# A nanobody against a bacterial HPr-related protein

An arginine stood among acidic residues on the strands of the target, a bacterial phosphotransferase system HPr-related protein. Leucine and valine side chains shared the same site, giving the nanobody binder both charged and nonpolar surface to meet.

Target sequence: MNAEERSAGESTSKPSLVVSEVLVQNKLGIHARPAAMFVKIANRYESDIRVEKDGEEVNGKSIMGVMLLAASKGSKLKITAVGRDAKEAVEALVKLVNTKFGEDS

Starting nanobody: QVQLQESGGGLVQAGGSLRLSCAASGSTSTIEVTGWYRQAPGKEREFVAAIWSEGNAYYRDSVKGRFTISRDNAKNTVYLQMNSLKPEDTAVYYCAAPPEIPGDSYFYWGQGTQVTVSS

Backbone model:
């Protein structure tokens, strides 16, 4: 099985199906402020973006959806996107999560 | 342990049609999205189309209006109907699905089916 597809060595934007996993690292997890930041970034992209935690999938462009994940520190999220800017969208969202939504706690 | 098997490829004249199938087996949960990719010799693998479990579909621009992706949940099978085929559609076509669970995970890929469109 070829694993390289998800790591995205590509330098140009193309329509695609992109999946990435991230770990929630900020102390308070995804509450109202991190959810709003996530949704704000997601809405900059045309792609259909969905987020999954523990088998429950939500619309990544909906603040109510993202809030319903109730993702605490240590939660594993799967971000899936389909569309012409899916790679860029997932990269931006992964970066947001990996930088703890700009929170120290 | 999802296994994907493509079928339906072949040789066809320009303007012709083929229907590809992607049968999934070994899944313990619903496959939320399935995609078709293709790769021509010497080129990067490229996205063709994807379909979500509820039926929403997305297509690369160059195949819109000619290709239709669909699914039959009872058979756990995804189809790619390819009409008005052009020589530039010549490629090995792969179906792919993301892993069922989060983790260190890799897409599940089929072995591929050859589509050759002659002028």
């Amino acid at each position: 099985m070829n694993a390289e597809e998800r790591s995205a060595g590509e330098s140009t934007s193309k329509p695609s199906l992109v999946v990435s996993e991230v770990l929630v690292q900020n102390k308070l997890g995804i509450h109202a402020r991190p959810a709003a930041m996530f949704v704000k970034i997601a809405n900059r992209y045309e792609s259909d973006i969905r987020v999954e935690k523990d088998g429950e999938e939500v619309n990544g462009k909906s603040i109510m959806g993202v809030m319903l994940l109730a993702a605490s520190k240590g939660s594993k999220l799967k971000i899936t996107a389909v569309g012409r800017d899916a790679k860029e969208a997932v990269e931006a969202l992964v970066k947001l999560v990996n930088t703890k939504f700009g929170e120290d706690s | 342990q999802v296994q994907l098997q493509e079928s339906g490829g072949g040789l066809v004249q320009a303007g012709g049609s083929l229907r590809l199938s992607c049968a999934a087996s070994g899944s313990t949960s619903t496959i939320e999205v399935t995609g078709w990719y293709r790769q021509a010799p010497g080129k990067e693998r490229e996205f063709v189309a994807a379909i979500w479990s509820e039926g929403n579909a997305y297509y690369r621009d160059s195949v819109k209006g000619r290709f239709t992706i669909s699914r039959d949940n009872a058979k756990n099978t995804v189809y790619l109907q390819m009409n008005s085929l052009k020589p530039e559609d010549t490629a090995v076509y792969y179906c792919a699905a993301p892993p069922e669970i989060p983790g260190d995970s890799y897409f599940y890929w089929g072995q591929g089916t050859q589509v050759t469109v002659s002028s």

Nothing was measured in a laboratory: every structure and outcome here was computed. Numbering runs sequentially along each chain and follows no antibody scheme. Each round mutated the running best, initially the starting nanobody, and mutations were carried forward only where stated.

## Round 1

The binder took three mutations: Glu32 to Leu, Trp52 to Glu and Phe107 to Gly. Glu32 in CDR1 had sat near the target's like-charged Glu57. Trp52 in CDR2 had hydrogen-bonded to target Asp48 and lain against it, Arg50, Thr80 and Val82, while Phe107 in CDR3 had covered target Leu17 and Val19.

With these mutations, the binder was expected to bind far less avidly. No reliable pose emerged. Losing two aromatic side chains plausibly stripped away much of the packing.

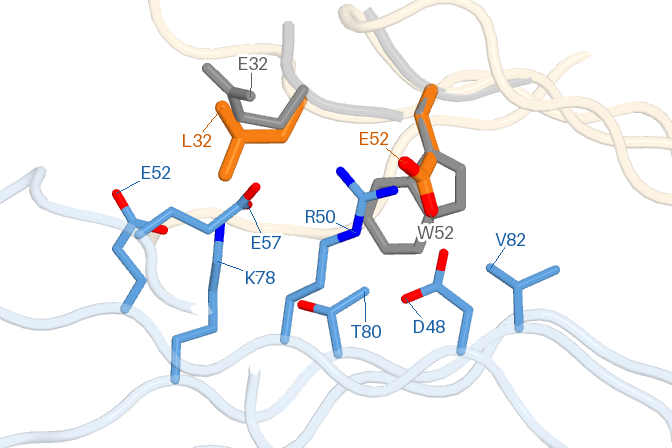
Trp52 to Glu and Glu32 to Leu on the earlier pose, with old side chains gray, new ones orange, and target residues including Asp48, Arg50 and Glu57 blue. Each close-up shows one of several predicted models, with close polar atoms joined by dashes; the text goes by what most predictions agree on, which may be fewer bonds.

## Round 2

Thr34 to Met altered a CDR1 residue with no steady target contact. Per the model, it probably impaired recognition. The pose was uncertain, and the contacts offered no explanation.

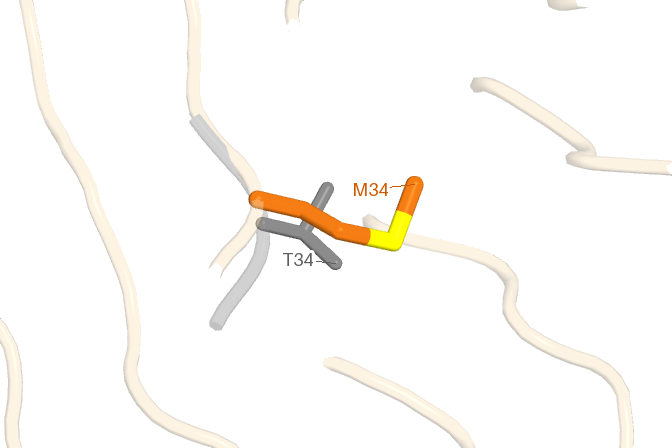
Thr34 to Met, with no target residue near enough to draw.

## Round 3

Trp52 to Asp came with Gly103 to Glu and Asp104 to Asn in CDR3. Trp52 had covered the patch around target Asp48, the Gly103 backbone had hydrogen-bonded to target Glu21, and Asp104 had lacked a regular partner.

The prediction flagged this variant as probably far looser than the running best. It could not be placed reliably. Two new carboxylates near acidic target residues may have compounded the loss of the indole ring.

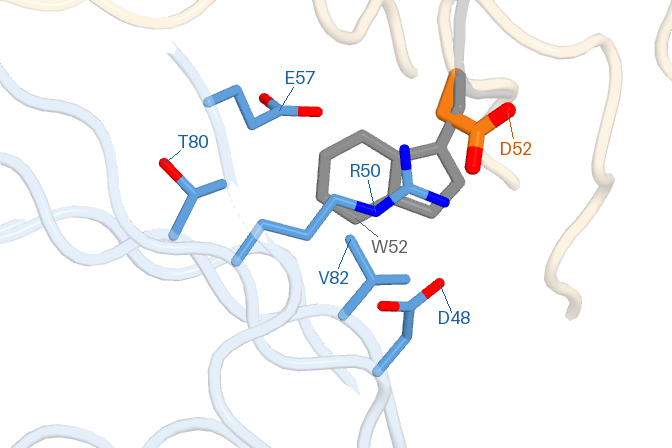
Trp52 to Asp on the earlier pose, near target Asp48, Arg50 and Val82.

## Round 4

Ala50 to Trp enlarged a CDR2 residue that had rested on target Val82. Against the running best, it was predicted to make a far poorer binder. No dependable pose remained, probably because a space suited to a methyl group could not admit an indole.

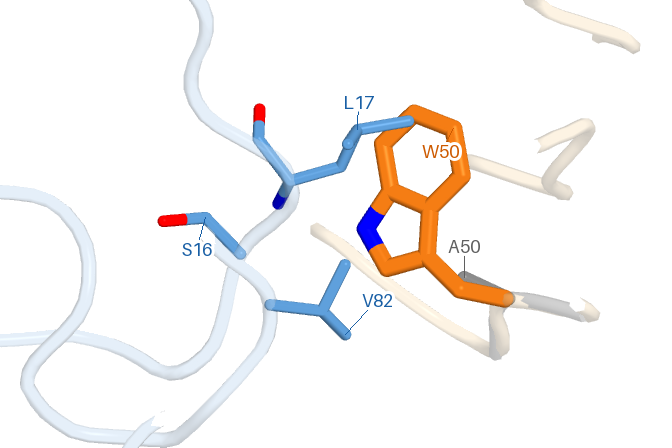
Ala50 to Trp on the earlier pose, with target Ser16, Leu17 and Val82.

## Round 5

Ser105 to Glu changed a CDR3 residue whose backbone had hydrogen-bonded to target Arg6. The variant was predicted to bind less avidly than the running best. Its placement was uncertain, leaving no evidence of a salt bridge to that arginine.

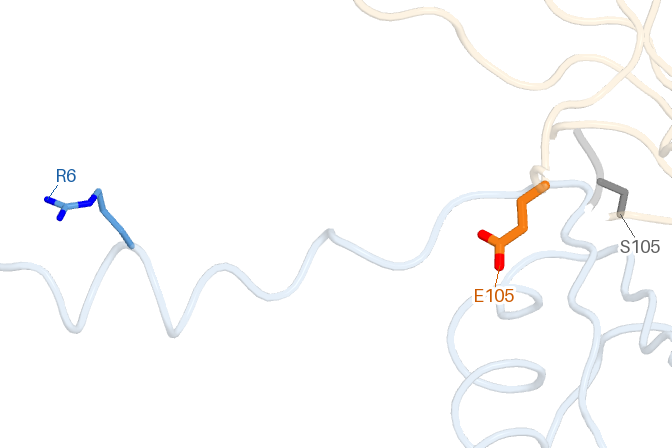
Ser105 to Glu, with target Arg6.

## Round 6

Ser105 to Arg put the opposite charge at the same backbone contact with target Arg6. With this mutation, the binder was expected to bind less avidly. The pose was again unresolved. Since both charges fared worse, serine's small size may have suited the loop.

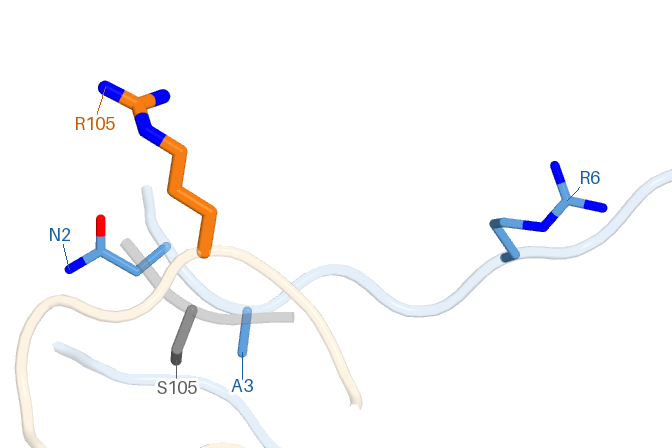
Ser105 to Arg, with target Asn2, Ala3 and Arg6.

## Round 7

Gly35 to Val, Glu54 to Tyr and Tyr106 to Ile changed all three CDRs. Gly35 had grazed target Leu17, Glu54 had formed a salt bridge with target Arg50, and Tyr106 had brushed target Arg6.

Per the model, the combination probably impaired recognition severely. No trustworthy pose resulted. Removing the salt bridge or crowding position 35 could each have contributed.

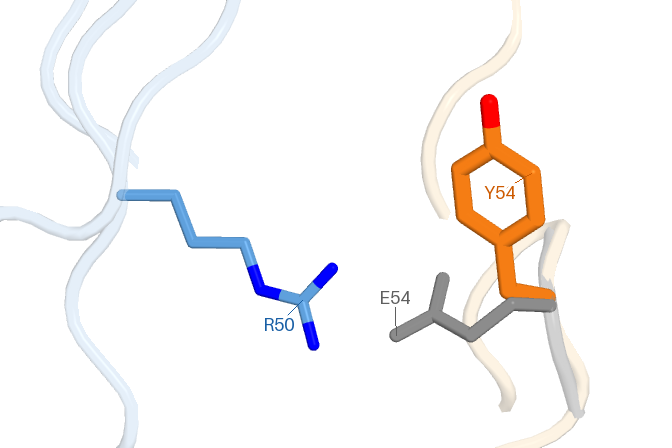
Glu54 to Tyr on the earlier pose, with target Arg50.

## Round 8

Tyr108 to Trp enlarged a CDR3 aromatic residue that had no persistent target contact. The prediction marked it as probably looser than the running best. The pose was uncertain, and no contact explained the decline.

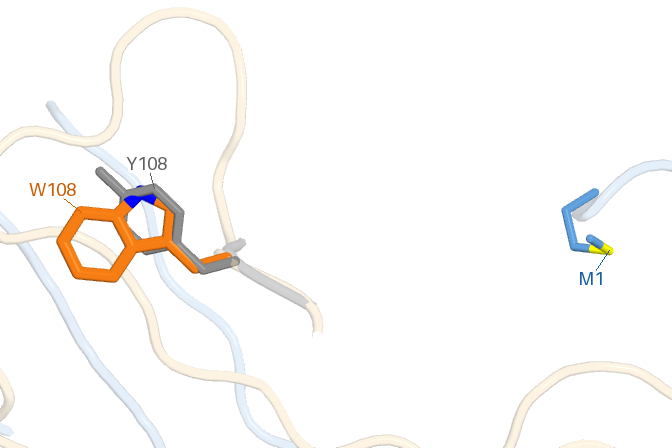
Tyr108 to Trp, with target Met1.

## Round 9

Glu100 to Arg reversed a CDR3 charge that had only skimmed target Lys78. Against the running best, it was predicted to make a better binder, and it was carried forward.

Arg100 formed a salt bridge with target Glu52, lay against target Gly55 and hydrogen-bonded to that glycine's backbone. Its long cationic side chain probably helped by reaching partners the glutamate had not engaged.

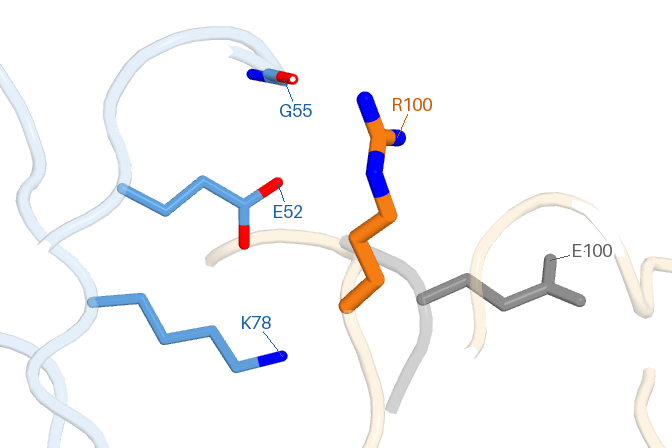
Glu100 to Arg, with target Glu52, Gly55 and Lys78.

## Round 10

Gly35 to Tyr added a ring where the binder had lightly touched target Leu17. The variant was predicted to bind far less avidly than the running best. It had no settled pose, and the ring probably lacked room.

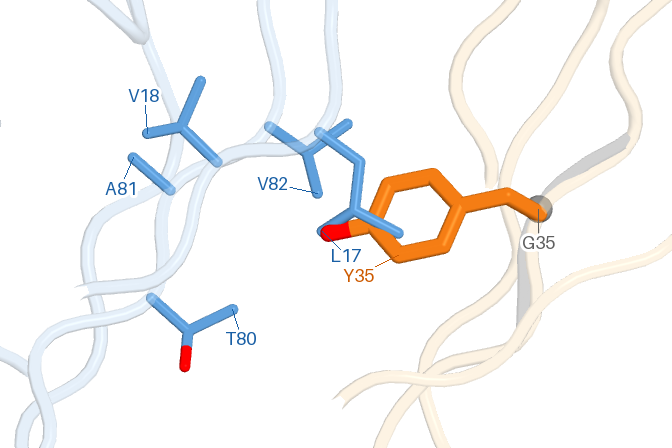
Gly35 to Tyr on the earlier pose, near target Leu17, Thr80 and Val82.

## Round 11

The binder took Val33 to Ile, Trp52 to Phe and Phe107 to Ala. Val33 and Phe107 had both leaned on target Leu17, Phe107 also on target Val19, and Trp52 had bonded to target Asp48.

With these mutations, the binder was expected to bind far less avidly. New contacts could not be assigned. All three replacements were nonpolar, suggesting that hydrophobicity could not substitute for shape or hydrogen bonding.

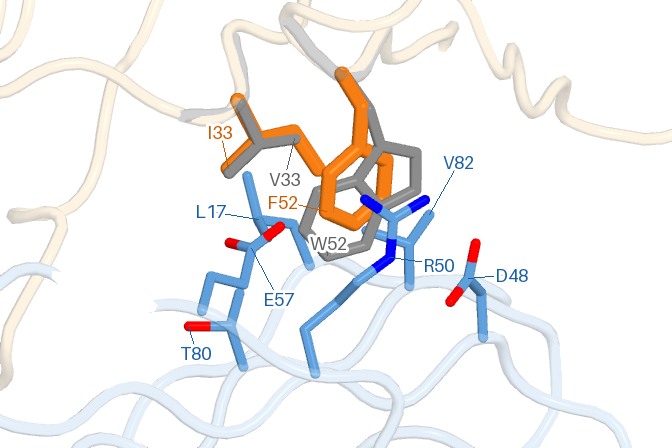
Trp52 to Phe and Val33 to Ile on the earlier pose, near target Leu17, Asp48 and Arg50.

## Round 12

Trp52 to Glu, now alone, replaced the binder's ring over target Asp48, Arg50, Thr80 and Val82. Per the model, it probably impaired recognition severely. No credible pose emerged. Although Arg50 offered a positive charge, glutamate presumably lost the broad packing and set a negative charge beside Asp48.

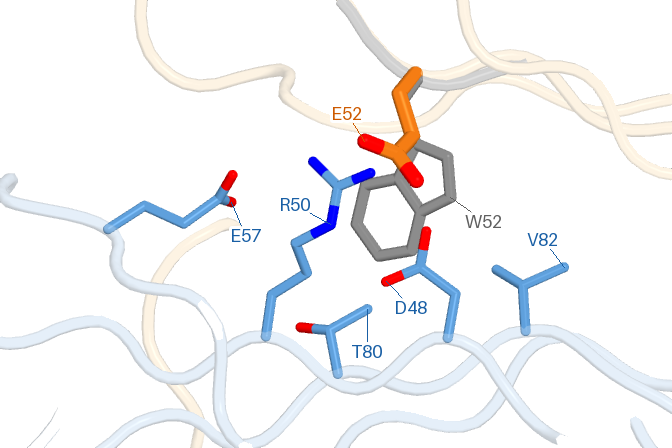
Trp52 to Glu on the earlier pose, near target Asp48, Arg50, Thr80 and Val82.

## Round 13

Gly35 to Arg altered the binder's glancing contact with target Leu17. The prediction flagged it as probably far looser than the running best. The pose was unresolved. Arginine and tyrosine differ chemically but are both bulky, which pointed to crowding.

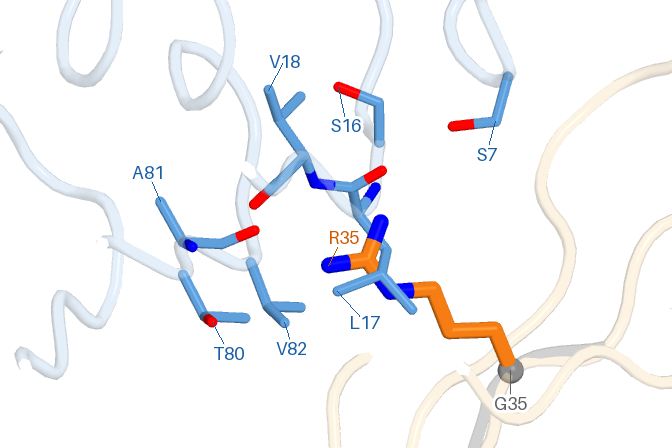
Gly35 to Arg on the earlier pose, near target Leu17, Val18 and Val82.

## Round 14

Glu32 to Asn changed the binder's acidic residue near target Glu57. Against the running best, it was predicted to yield a better binder, and it was kept alongside Arg100.

Asn32 hydrogen-bonded to Glu57, while the pose shifted and binder Tyr58 lost its packing against target Pro15. The neutral amide probably turned a repulsion into an attraction.

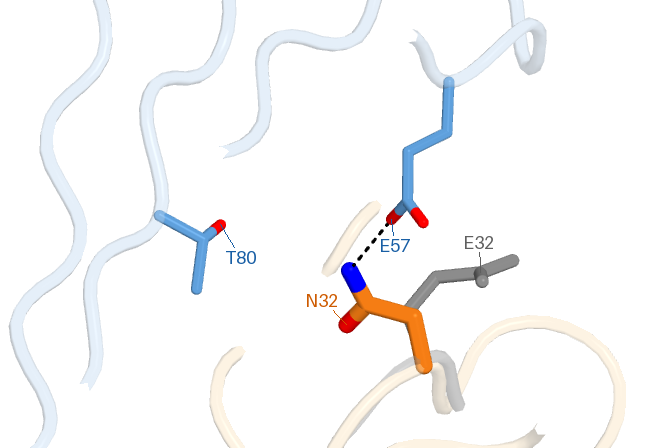
Glu32 to Asn, with target Glu57 and Thr80.

## Round 15

Gly103 to Gln added a side chain where the binder's backbone had bonded to target Glu21. The variant was predicted to bind about as well as the running best and was not kept. The pose shifted and Gln103 found no steady partner, suggesting that the backbone bond was dispensable.

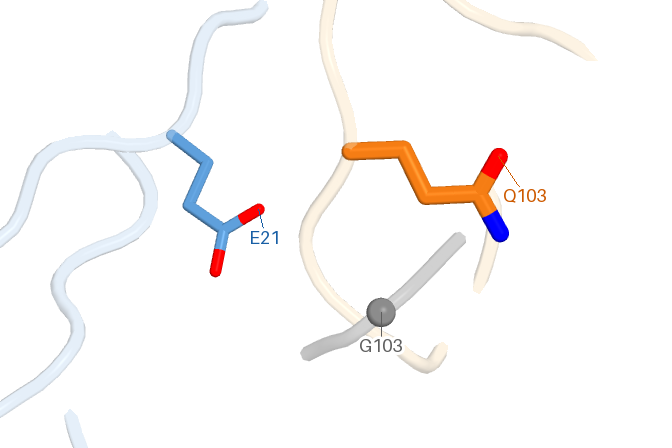
Gly103 to Gln, with the old binder laid onto the new pose beside target Glu21.

## Round 16

Trp52 to Phe, Gly103 to Ser and Phe107 to Leu changed the binder's contacts with, respectively, the target's Asp48 patch, Glu21, and the Leu17 and Val19 pair. With these mutations, the binder was expected to bind far less avidly.

Phe52 still met target Asp48, Arg50 and Val82 but lost the hydrogen bond and the Thr80 contact. Leu107 reached only Leu17, and Ser103 had no regular partner. Binder Asn32 gained a hydrogen bond to target Thr80. Since position 103 had tolerated glutamine, the smaller side chains at 52 and 107 were the likelier causes, though neither was isolated.

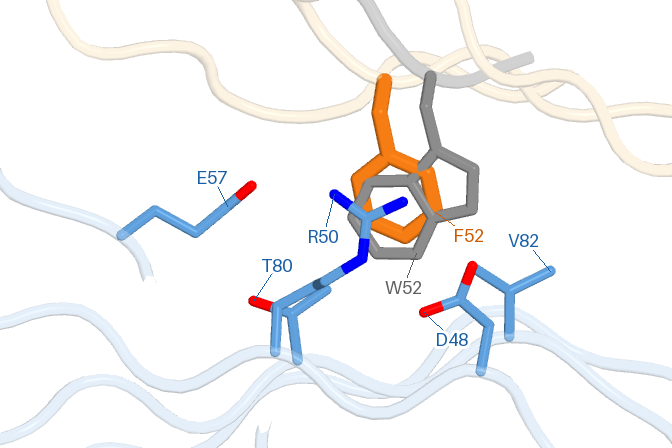
Trp52 to Phe, near target Asp48, Arg50, Thr80 and Val82.

## Round 17

Tyr58 to Leu in CDR2 accompanied Ile101 to Lys and Asp104 to Gln in CDR3. Tyr58 had lain on target Val82 and Gly83 and hydrogen-bonded to the backbone of target Arg84; the other two had no stable contacts.

Per the model, the combination probably impaired recognition greatly. The pose was uncertain. Loss of the flat ring was a plausible cause, but so were effects within CDR3.

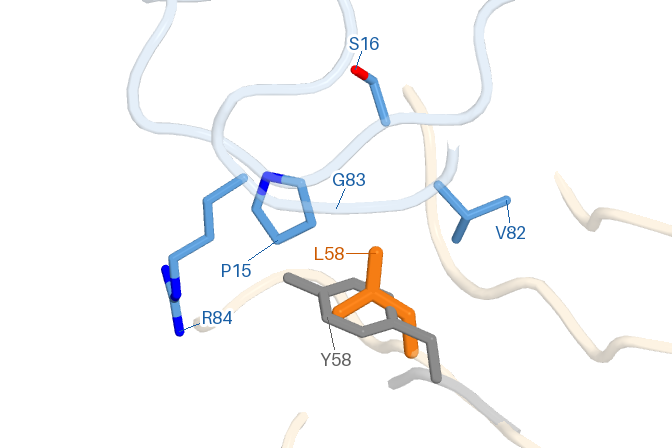
Tyr58 to Leu, near target Pro15, Val82, Gly83 and Arg84.

## Round 18

Val33 to Asn changed a CDR1 residue that had pressed against target Leu17. The prediction marked it as probably far looser than the running best. No reliable pose followed. An amide facing leucine would likely shed water without gaining hydrogen bonds in return.

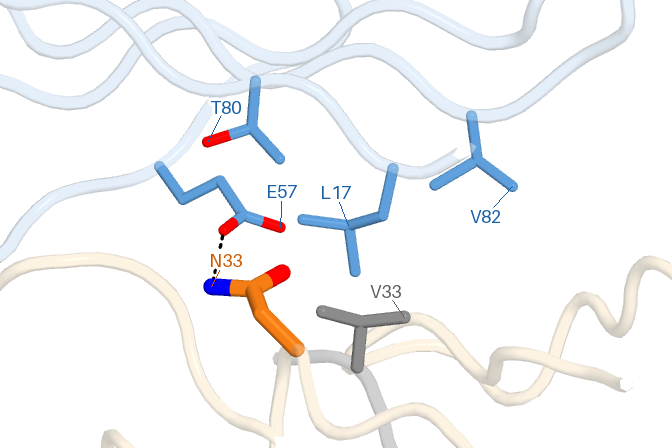
Val33 to Asn, with target Leu17, Glu57, Thr80 and Val82.

## Round 19

The binder took Gly35 to Ala, Tyr58 to Phe and Arg100 to Asp. Gly35 had grazed target Leu17, Tyr58 had engaged target Val82, Gly83 and the Arg84 backbone, and Arg100 had paired with target Glu52. The variant was predicted to bind more avidly than the running best, and all three mutations were kept.

Ala35 still only brushed Leu17. Phe58 gave up the hydrogen bond but covered target Pro15 as well as Val82 and Gly83. Asp100 lost the salt bridge and merely skimmed target Lys78. Better nonpolar fit may have outweighed the lost polar contacts, but no single mutation could be credited.

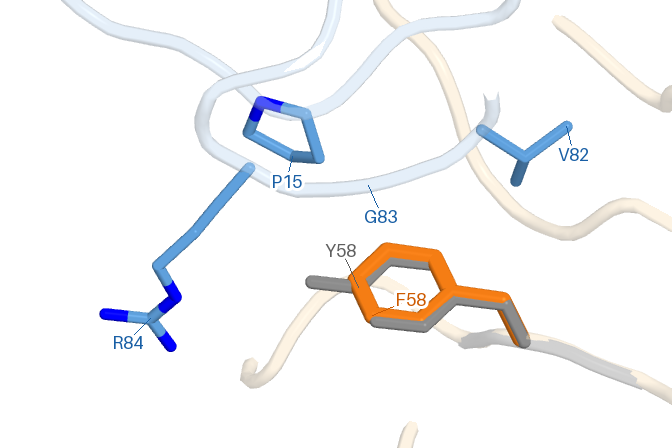
Tyr58 to Phe, with target Pro15, Val82, Gly83 and Arg84.

## What the predictions favored

The round 19 variant was the overall best, with a confidently modelled interface and far better predicted binding than the start. Its net mutations were Glu32 to Asn, Gly35 to Ala, Tyr58 to Phe and Glu100 to Asp.

Final nanobody: QVQLQESGGGLVQAGGSLRLSCAASGSTSTINVTAWYRQAPGKEREFVAAIWSEGNAFYRDSVKGRFTISRDNAKNTVYLQMNSLKPEDTAVYYCAAPPDIPGDSYFYWGQGTQVTVSS

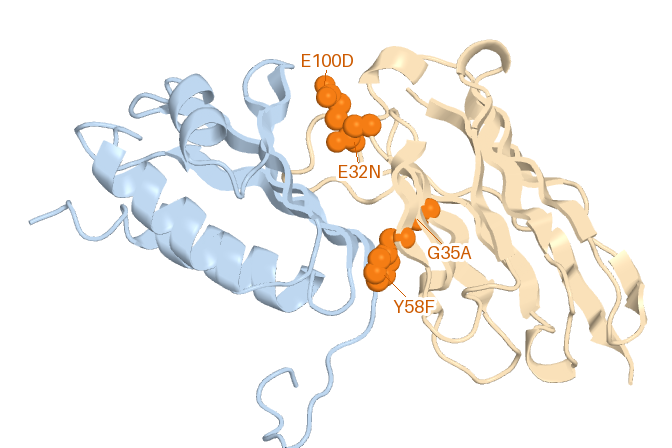
The final complex, with the target pale blue, the binder pale orange and side chains that differ from the start as orange spheres.

The predictions favored close nonpolar cover of the target's Leu17, Val19 and Val82. On the binder, that meant valine at 33, small side chains at 35 and 50, and aromatic rings at 58 and 107, although those two were changed only in combinations. Tryptophan at 52 supplied both broad packing and a hydrogen bond to target Asp48, and every variant lacking it fared far worse.

Among polar contacts, they favored a neutral amide at binder position 32 facing target Glu57, and the best design retained Glu54 opposite target Arg50. Binder positions 100 and 103 were more permissive: arginine helped at 100, yet its salt bridge was not essential. The changes to avoid, by these predictions, were bulk at 35 or 50, a polar residue at 33, an acid at 32 or 52, and a long charged side chain at 105.